# Reading an antibody interface: edits to a binder of a Streptomyces carbohydrate-binding protein

The target is a carbohydrate-binding protein from an unclassified Streptomyces; the sequence shown may be one domain of it.

Target sequence: MTRAENFDDYGAISLVDESKASGTAVSATADGAWLKFTDARLITGASTVTARLAGAAGTLQVRPGSPTGRLLGTAHFDGTSSPYSYDTVTAPLTGAAKGVRNVCLVLSKGLRLSTFNLGPVSGG

Starting antibody, heavy chain (HC) and light chain (LC), each numbered sequentially: VH: QVQLQQSGAELMKPGASVKISCKATGYTYTDDYAEWVKQRPGHGLEWIGEIEPSEGETNYNEKFKGKATFTADTSSNTAYMQLSSLTSEDSAVYYCARRIFTRRIPGFYWGQGTSVTVSS VL: DIKMTQSPSSMYASLGERVTITCKASQDILNFLSWFQQKPGKSPKTLIYRATNLGDGVPSRFSGSGSGQDYSLTISSLEYEDMGIYYCLQFLESPYTFGSGTKLEIK

Predicted starting complex, target first:
Amino acid sequence: MTRAENFDDYGAISLVDESKASGTAVSATADGAWLKFTDARLITGASTVTARLAGAAGTLQVRPGSPTGRLLGTAHFDGTSSPYSYDTVTAPLTGAAKGVRNVCLVLSKGLRLSTFNLGPVSGG
Amino acid sequence: QVQLQQSGAELMKPGASVKISCKATGYTYTDDYAEWVKQRPGHGLEWIGEIEPSEGETNYNEKFKGKATFTADTSSNTAYMQLSSLTSEDSAVYYCARRIFTRRIPGFYWGQGTSVTVSS
Amino acid sequence: DIKMTQSPSSMYASLGERVTITCKASQDILNFLSWFQQKPGKSPKTLIYRATNLGDGVPSRFSGSGSGQDYSLTISSLEYEDMGIYYCLQFLESPYTFGSGTKLEIK
């Protein structure tokens, strides 16, 4: 489980309150907002992405190396009624991530992301 | 200042190969992509492909597979494109560009172009 | 492949006029679109990267807007030096594809 605000680099992102009481989340201020995480262990062996999202309906893409690296998978989010109301979405990742140093998340406008996990397929 | 310097114009015979260089200065990041673009007279711009110089990862437009080969030398921050088996269809200006995804120097940066002329 | 439909293909405009050039992508490209200007005999120059971000040294009269499939480049007040050919490029999905270009001429 990785906190979204622990990114190493970003574009079109602002930090927001995760809840009214406490916590931090990231908000995509434009389509194509991106986060980079340089810990290669995050993507090594991963076959799914699970993301805790709030706000507007949209997508979260997982890409190795850079925000326009080979698309590994897309999580689709139906939106929630408030910026503090979270749902968890899971999507498969396809293709090999061998030799990748970075993982990038690409977000559509209005998504709020609190945490995500890159993990093995269920039953692995 | 990000700057891209390409090698000079080339006059080539059909069937030969040519190697075009693109040296970048003004940044030290390894998370960029070197893009290659073709422009023939009276035509628009056509993407040939890209290379990530630090890892050597390549991505080719299917139209140019077998025609173009990308390499890079990270010690000199230089990307290369080799065009093989030249024909008159390969006569064009070839541009390199660097697509950079950092918050400090983000953007697209273009080289000056390299004219390749294949005489029949 | 993502098709980029750029319009108009050419136009004439007067100095000081507001000019708008559009690109429509065949699918959502998440603002992964850049605008370039090319003058005769010169390399392309980046005006706007990632839909809305003004390129380094580009005059503030240039702006980019749009989202999803529909994007625009606007020149708020046309100057003589703005003559040239304008291109969009999507760079979300390989192969990256350019619009066909817009030739802008000043009367």

Structures and binding changes alike are computed by a model; none of them has been measured.

## HC: leucine in place of Phe101, serine in place of Thr102

True or false: with leucine in place of HC Phe101 and serine in place of HC Thr102, the binder is predicted to bind the target less well than the parent sequence.

Prediction: True; it binds much less well, and the parent sequence stays. Both residues sit in CDR-H3. In the parent, HC Phe101 packs against target Trp34, Pro67 and Thr68, while HC Thr102 makes only slight contact with target Asp9 and Trp34. The variant has no reliable modelled pose, so its new contacts cannot be read. Losing the aromatic ring at 101 may contribute, but the two edits are not separated.

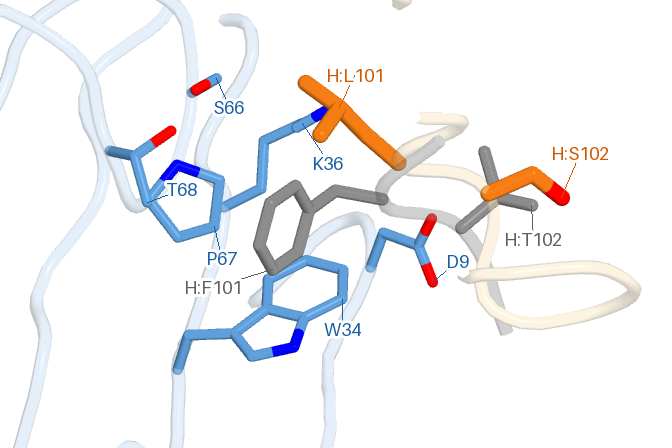
HC leucine in place of Phe101 and serine in place of Thr102, laid onto the earlier pose near target Trp34, Pro67 and Thr68, with the old side chains gray, the new ones orange and the target's residues blue. Here and below, any dashes link polar atoms that lie close in one sampled model; only those that persist from model to model count as bonds in the text.

## HC: tyrosine in place of Asp31

Is predicted binding preserved, improved or reduced following tyrosine in place of HC Asp31?

Prediction: Reduced. The parent sequence is kept. HC Asp31, in CDR-H1, lies lightly against target Lys36, Arg101 and Asn102. The model does not settle on a trustworthy placement for the tyrosine. A likely reason for the drop is charge: aspartate is negative beside two positive target residues, and tyrosine is neutral.

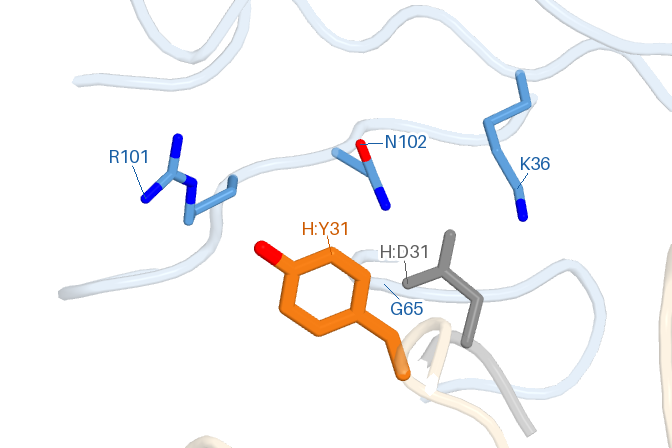
HC tyrosine in place of Asp31, shown with target Lys36, Gly65, Arg101 and Asn102.

## HC: asparagine in place of Thr102

I was wondering whether you might tell me if asparagine in place of HC Thr102 is predicted to make this a weaker binder of the target.

Prediction: Yes, a much weaker binder, so the parent sequence does not change. This CDR-H3 threonine only grazes target Asp9 and Trp34, and the variant's own contacts are too uncertain to describe. Asparagine is somewhat larger and more polar, which may suit this spot poorly, though such light contacts do not by themselves explain so large a loss.

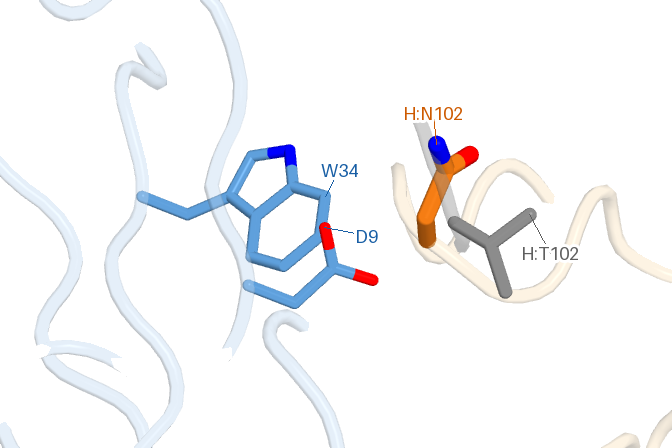
HC asparagine in place of Thr102, laid onto the earlier pose beside target Asp9 and Trp34.

## HC: tryptophan in place of Thr30, threonine in place of Arg99

True or false: with tryptophan in place of HC Thr30 and threonine in place of HC Arg99, the binder is predicted to bind as well as the parent sequence.

Prediction: False; it binds much less well, and the parent sequence remains. HC Thr30, in CDR-H1, has no steady contact with the target. HC Arg99, in CDR-H3, packs against target Thr68 and hydrogen-bonds to it. No dependable pose emerges for the variant. Threonine is much shorter than arginine and may not keep that contact, but the tryptophan could also be at fault.

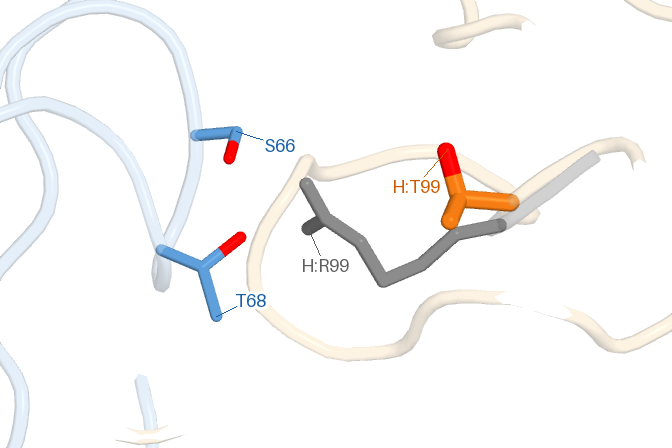
HC threonine in place of Arg99, laid onto the earlier pose near target Ser66 and Thr68.

## HC: phenylalanine in place of Tyr33; LC: tyrosine in place of Glu93

Is predicted binding preserved, improved or reduced following phenylalanine in place of HC Tyr33 and tyrosine in place of LC Glu93?

Prediction: Improved, and by a large margin; this variant becomes the parent sequence. In CDR-H1, HC Phe33 packs against target Ser66 just as the tyrosine did. In CDR-L3, LC Glu93 gives up a salt bridge with target Arg63, and LC Tyr93 hydrogen-bonds to target Gln61 instead. These contacts do not clearly account for the size of the gain, and the edits cannot be credited separately.

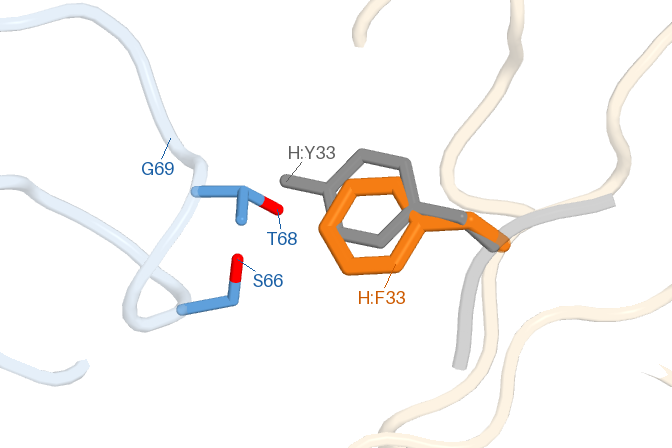
HC phenylalanine in place of Tyr33, with target Ser66, Thr68 and Gly69.

## LC: aspartate in place of Leu30, arginine in place of Asn31

I was wondering whether you might tell me if aspartate in place of LC Leu30 and arginine in place of LC Asn31 are together predicted to weaken binding to the target.

Prediction: Yes, binding is much weaker, and the parent sequence holds. Both positions are in CDR-L1. LC Leu30 packs against target Asp31 and Ser108 and shares a backbone-to-backbone hydrogen bond with target Gly32; LC Asn31 also packs against target Asp31. The variant's pose is unresolved. One plausible problem is the new aspartate, which would put a second negative charge near target Asp31.

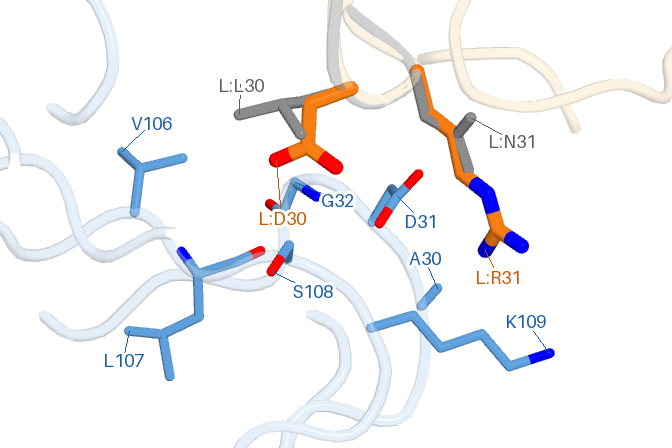
LC aspartate in place of Leu30 and arginine in place of Asn31, laid onto the earlier pose near target Asp31, Gly32 and Ser108.

## HC: aspartate in place of Glu52; LC: histidine in place of Leu30

True or false: with aspartate in place of HC Glu52 and histidine in place of LC Leu30, the binder is predicted to bind the target better than the parent sequence.

Prediction: False; it binds much less well, and the parent sequence is retained. HC Glu52, in CDR-H2, makes only passing contact with target Gly65. LC Leu30 is the better-connected residue, packing against target Asp31 and Ser108. With no confident model of the variant, the inference is modest: polar histidine may replace greasy leucine poorly, but the HC edit may matter too.

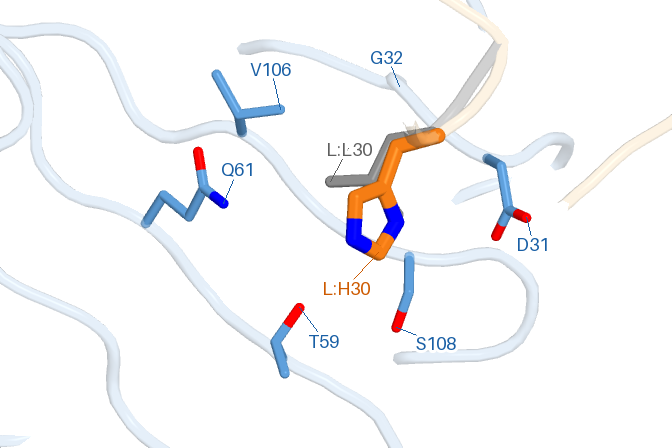
LC histidine in place of Leu30, laid onto the earlier pose near target Asp31, Gly32 and Ser108.

## HC: lysine in place of Arg99

Is predicted binding preserved, improved or reduced following lysine in place of HC Arg99?

Prediction: Improved, and the variant becomes the new parent sequence. HC Lys99 keeps what the arginine had: packing against target Thr68 and a hydrogen bond to it. Both side chains are long and positively charged, which may be why the contact survives. The listed contacts do not show why lysine comes out ahead.

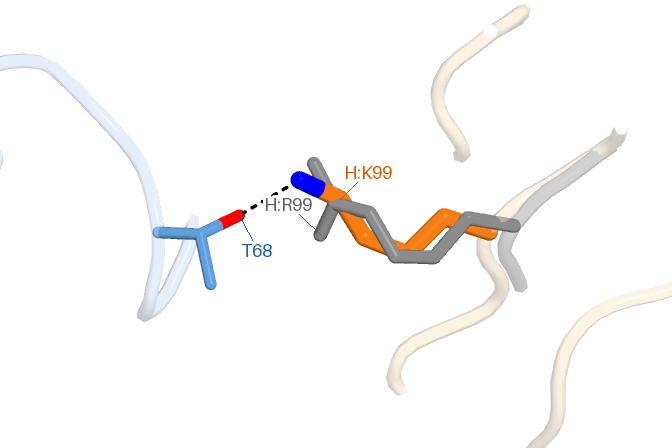
HC lysine in place of Arg99, with target Thr68.

## LC: leucine in place of Tyr93

I was wondering whether you might tell me if leucine in place of LC Tyr93 is predicted to make this a weaker binder of the target.

Prediction: Yes, a weaker binder; the parent sequence stays. LC Tyr93 hydrogen-bonds to target Gln61, whereas LC Leu93 only brushes target Arg63 and Leu71. HC Phe33 gains packing on target Thr68, evidently without making up the difference. The probable cause is that leucine's side chain cannot hydrogen-bond.

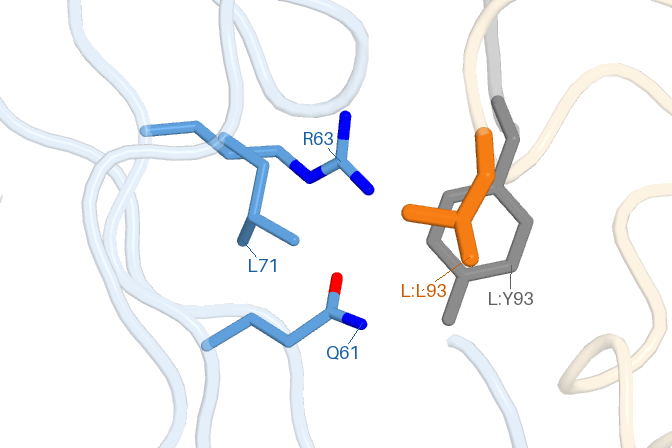
LC leucine in place of Tyr93, with target Gln61, Arg63 and Leu71.

## LC: glutamine in place of Leu92

True or false: with glutamine in place of LC Leu92, the binder is predicted to bind the target less well than the parent sequence.

Prediction: True; it binds less well, and the parent sequence is unchanged. The backbone of this CDR-L3 residue hydrogen-bonds to target Arg63 in both designs, and glutamine even adds a second hydrogen bond to that arginine. The contacts therefore do not explain the loss. An added hydrogen bond is no guarantee of better predicted binding.

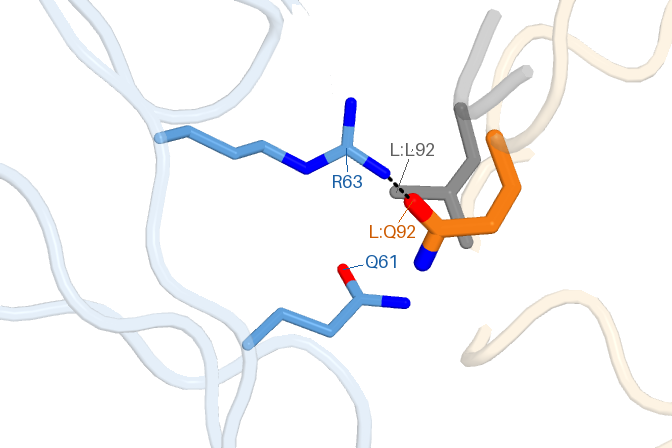
LC glutamine in place of Leu92, with target Gln61 and Arg63.

## HC: leucine in place of Phe101; LC: methionine in place of Phe91

Is predicted binding preserved, improved or reduced following leucine in place of HC Phe101 and methionine in place of LC Phe91?

Prediction: Reduced, and severely; the parent sequence carries on. HC Leu101 still packs against target Pro67 but loses target Trp34 and Thr68. In CDR-L3, LC Phe91 packs against target Thr68, and methionine hardly reaches it. The side chain of LC Tyr96 gains a hydrogen bond to the backbone of target Thr68, which does not rescue the variant. Two aromatic rings are lost together, a likely cause that cannot be divided between them.

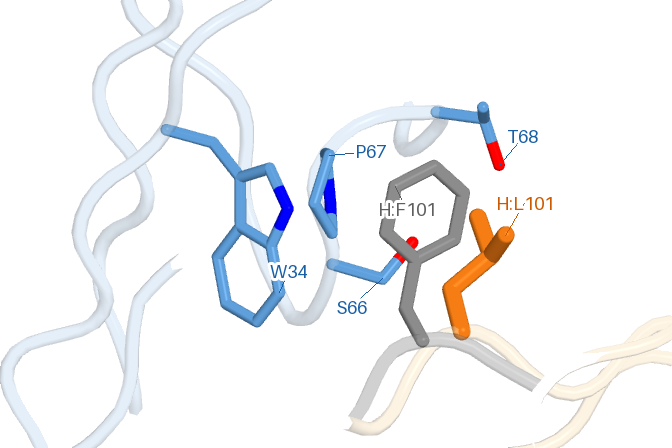
HC leucine in place of Phe101, with target Trp34, Ser66, Pro67 and Thr68.

## HC: histidine in place of Tyr29

I was wondering whether you might tell me if histidine in place of HC Tyr29 is predicted to make this a weaker binder of the target.

Prediction: Not weaker, just about equivalent, so the parent sequence is not replaced. This CDR-H1 position has no steady contact with the target before or after the edit, which fits the flat result.

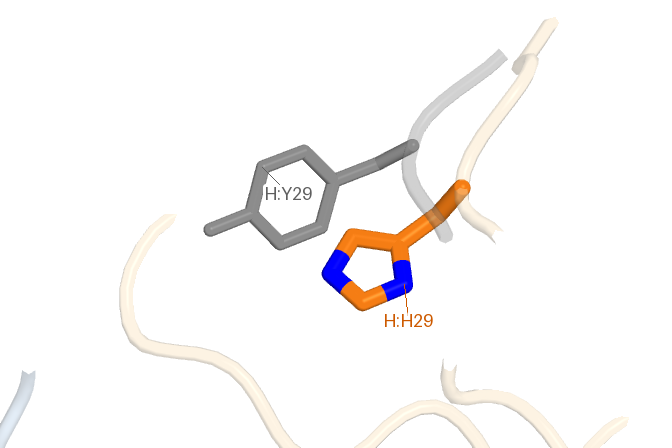
HC histidine in place of Tyr29, with the old binder laid onto the new pose and no target residue close enough to be drawn.

## HC: lysine in place of Arg103; LC: phenylalanine in place of Tyr93

True or false: with lysine in place of HC Arg103 and phenylalanine in place of LC Tyr93, the binder is predicted to bind as well as the parent sequence.

Prediction: False; it binds much less well, and the parent sequence stands. HC Arg103, in CDR-H3, packs against target Asp9 and Tyr10 and forms a salt bridge with Asp9. Lysine packs on and hydrogen-bonds to target Tyr10, but loses Asp9. LC Phe93 loses the hydrogen bond to target Gln61, touching it and Leu71 only lightly. The lost polar contacts probably matter, in shares unknown.

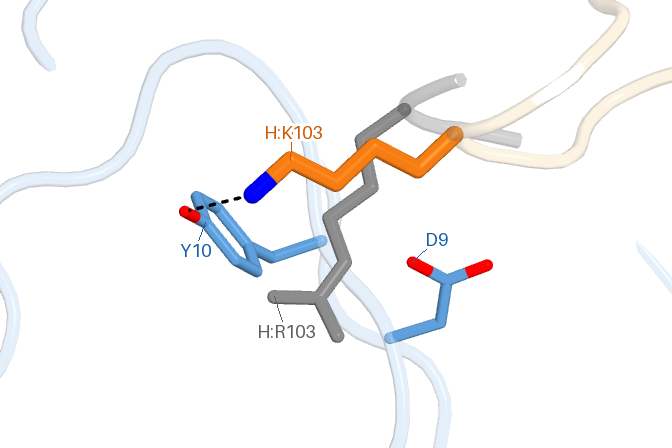
HC lysine in place of Arg103, with target Asp9 and Tyr10.

## HC: serine in place of Tyr29, serine in place of Thr102

Is predicted binding preserved, improved or reduced following serine in place of both HC Tyr29 and HC Thr102?

Prediction: Improved; this variant is carried forward as the parent sequence. HC Ser29 still has no steady target contact, and HC Ser102 touches target Asp9 and Trp34 as lightly as threonine did. Nearby, the side chain of HC Arg103 gains a hydrogen bond to the backbone of target Asp8. That may contribute, but which edit is responsible remains open.

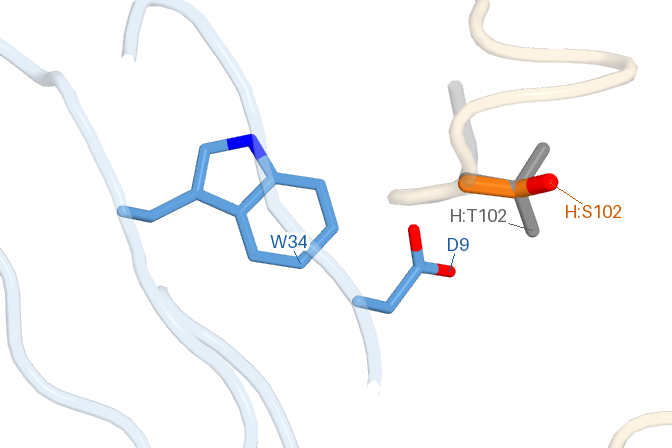
HC serine in place of Thr102, with target Asp9 and Trp34.

## HC: aspartate in place of Asn59, threonine in place of Lys99

I was wondering whether you might tell me if aspartate in place of HC Asn59 and threonine in place of HC Lys99 are together predicted to weaken binding to the target.

Prediction: Yes, binding is much weaker, and the parent sequence is kept. HC position 59, in CDR-H2, has no steady target contact either way. HC Thr99 loses both the packing and the hydrogen bond to target Thr68, probably because it is too short. HC Arg103 also loses its hydrogen bonds to target Asp8 and Asp9 and its packing on Asp9. The paired edits still leave some doubt about the cause.

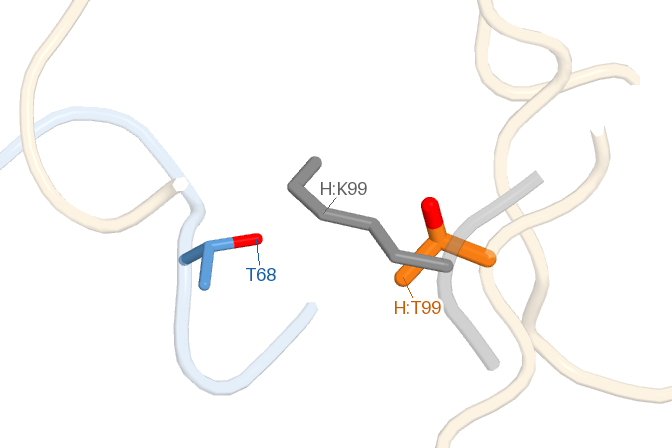
HC threonine in place of Lys99, with target Thr68.

## HC: asparagine in place of Arg103; LC: leucine in place of Phe32

True or false: with asparagine in place of HC Arg103 and leucine in place of LC Phe32, the binder is predicted to bind the target better than the parent sequence.

Prediction: False; it binds less well, and the parent sequence stays. HC Asn103 keeps the backbone hydrogen bond to target Asp9 and the packing on Tyr10, but loses the salt bridge with Asp9 and the hydrogen bond to the backbone of Asp8. In CDR-L1, LC Leu32 keeps target Gly32 but loses Thr68 and Val106. Loss of charge at one site and of an aromatic ring at the other are both plausible causes.

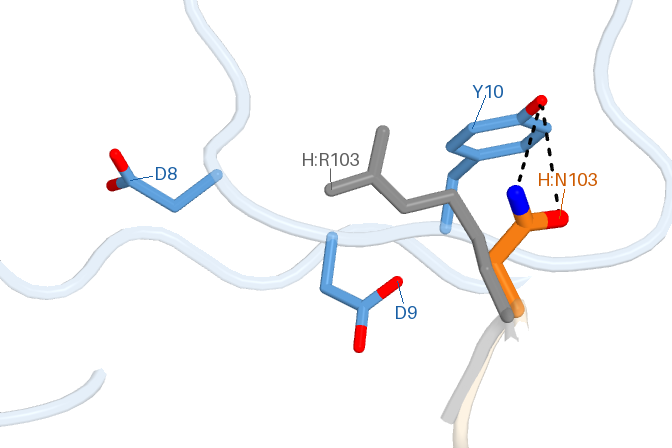
HC asparagine in place of Arg103, with target Asp8, Asp9 and Tyr10.

## The best predicted design

The best design carries HC Ser29, Phe33, Lys99 and Ser102, and LC Tyr93. It is predicted to bind much better than the starting antibody.

Final sequence: VH: QVQLQQSGAELMKPGASVKISCKATGYTSTDDFAEWVKQRPGHGLEWIGEIEPSEGETNYNEKFKGKATFTADTSSNTAYMQLSSLTSEDSAVYYCARKIFSRRIPGFYWGQGTSVTVSS VL: DIKMTQSPSSMYASLGERVTITCKASQDILNFLSWFQQKPGKSPKTLIYRATNLGDGVPSRFSGSGSGQDYSLTISSLEYEDMGIYYCLQFLYSPYTFGSGTKLEIK

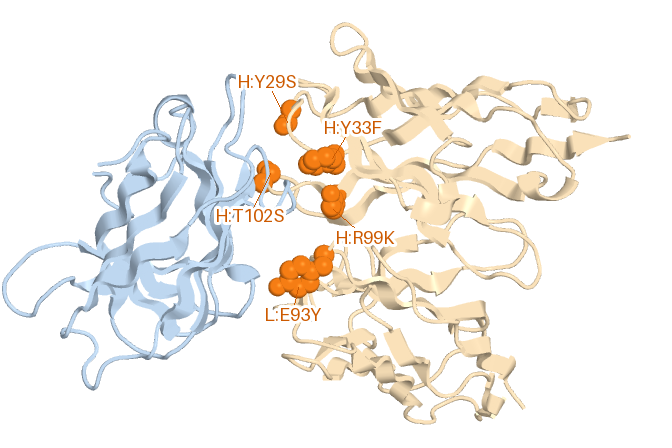
The whole final complex, with the target pale blue, the binder pale orange and the side chains that differ from the start as orange spheres.

## What this target wants from a binder

The predictions favor a CDR-H3 that matches each part of the surface. HC 99 suits a long, positive side chain at target Thr68: lysine is predicted to beat arginine, and both variants with threonine fall far, though each has a second edit. HC 101 favors phenylalanine against target Trp34, Pro67 and Thr68; leucine fails twice, again in company. HC 103 favors arginine at target Asp8, Asp9 and Tyr10, with the same caution about paired edits. HC 102 accepts serine in an improved pair, while asparagine alone is strongly unfavorable.

Around that core, HC 31 favors aspartate near target Lys36 and Arg101. On the light chain, leucine at 30 and phenylalanine at 91 and 32 look worth keeping, on evidence from paired edits only. LC 93 favors tyrosine, which hydrogen-bonds to target Gln61; leucine alone is predicted to be worse. LC 92 favors leucine, for reasons the contacts do not reveal.

What to avoid, on these predictions, is shortening HC 99, trimming the aromatic residues that pack on the target, or adding negative charge near target Asp31. HC 29, away from the target, appears more tolerant of change.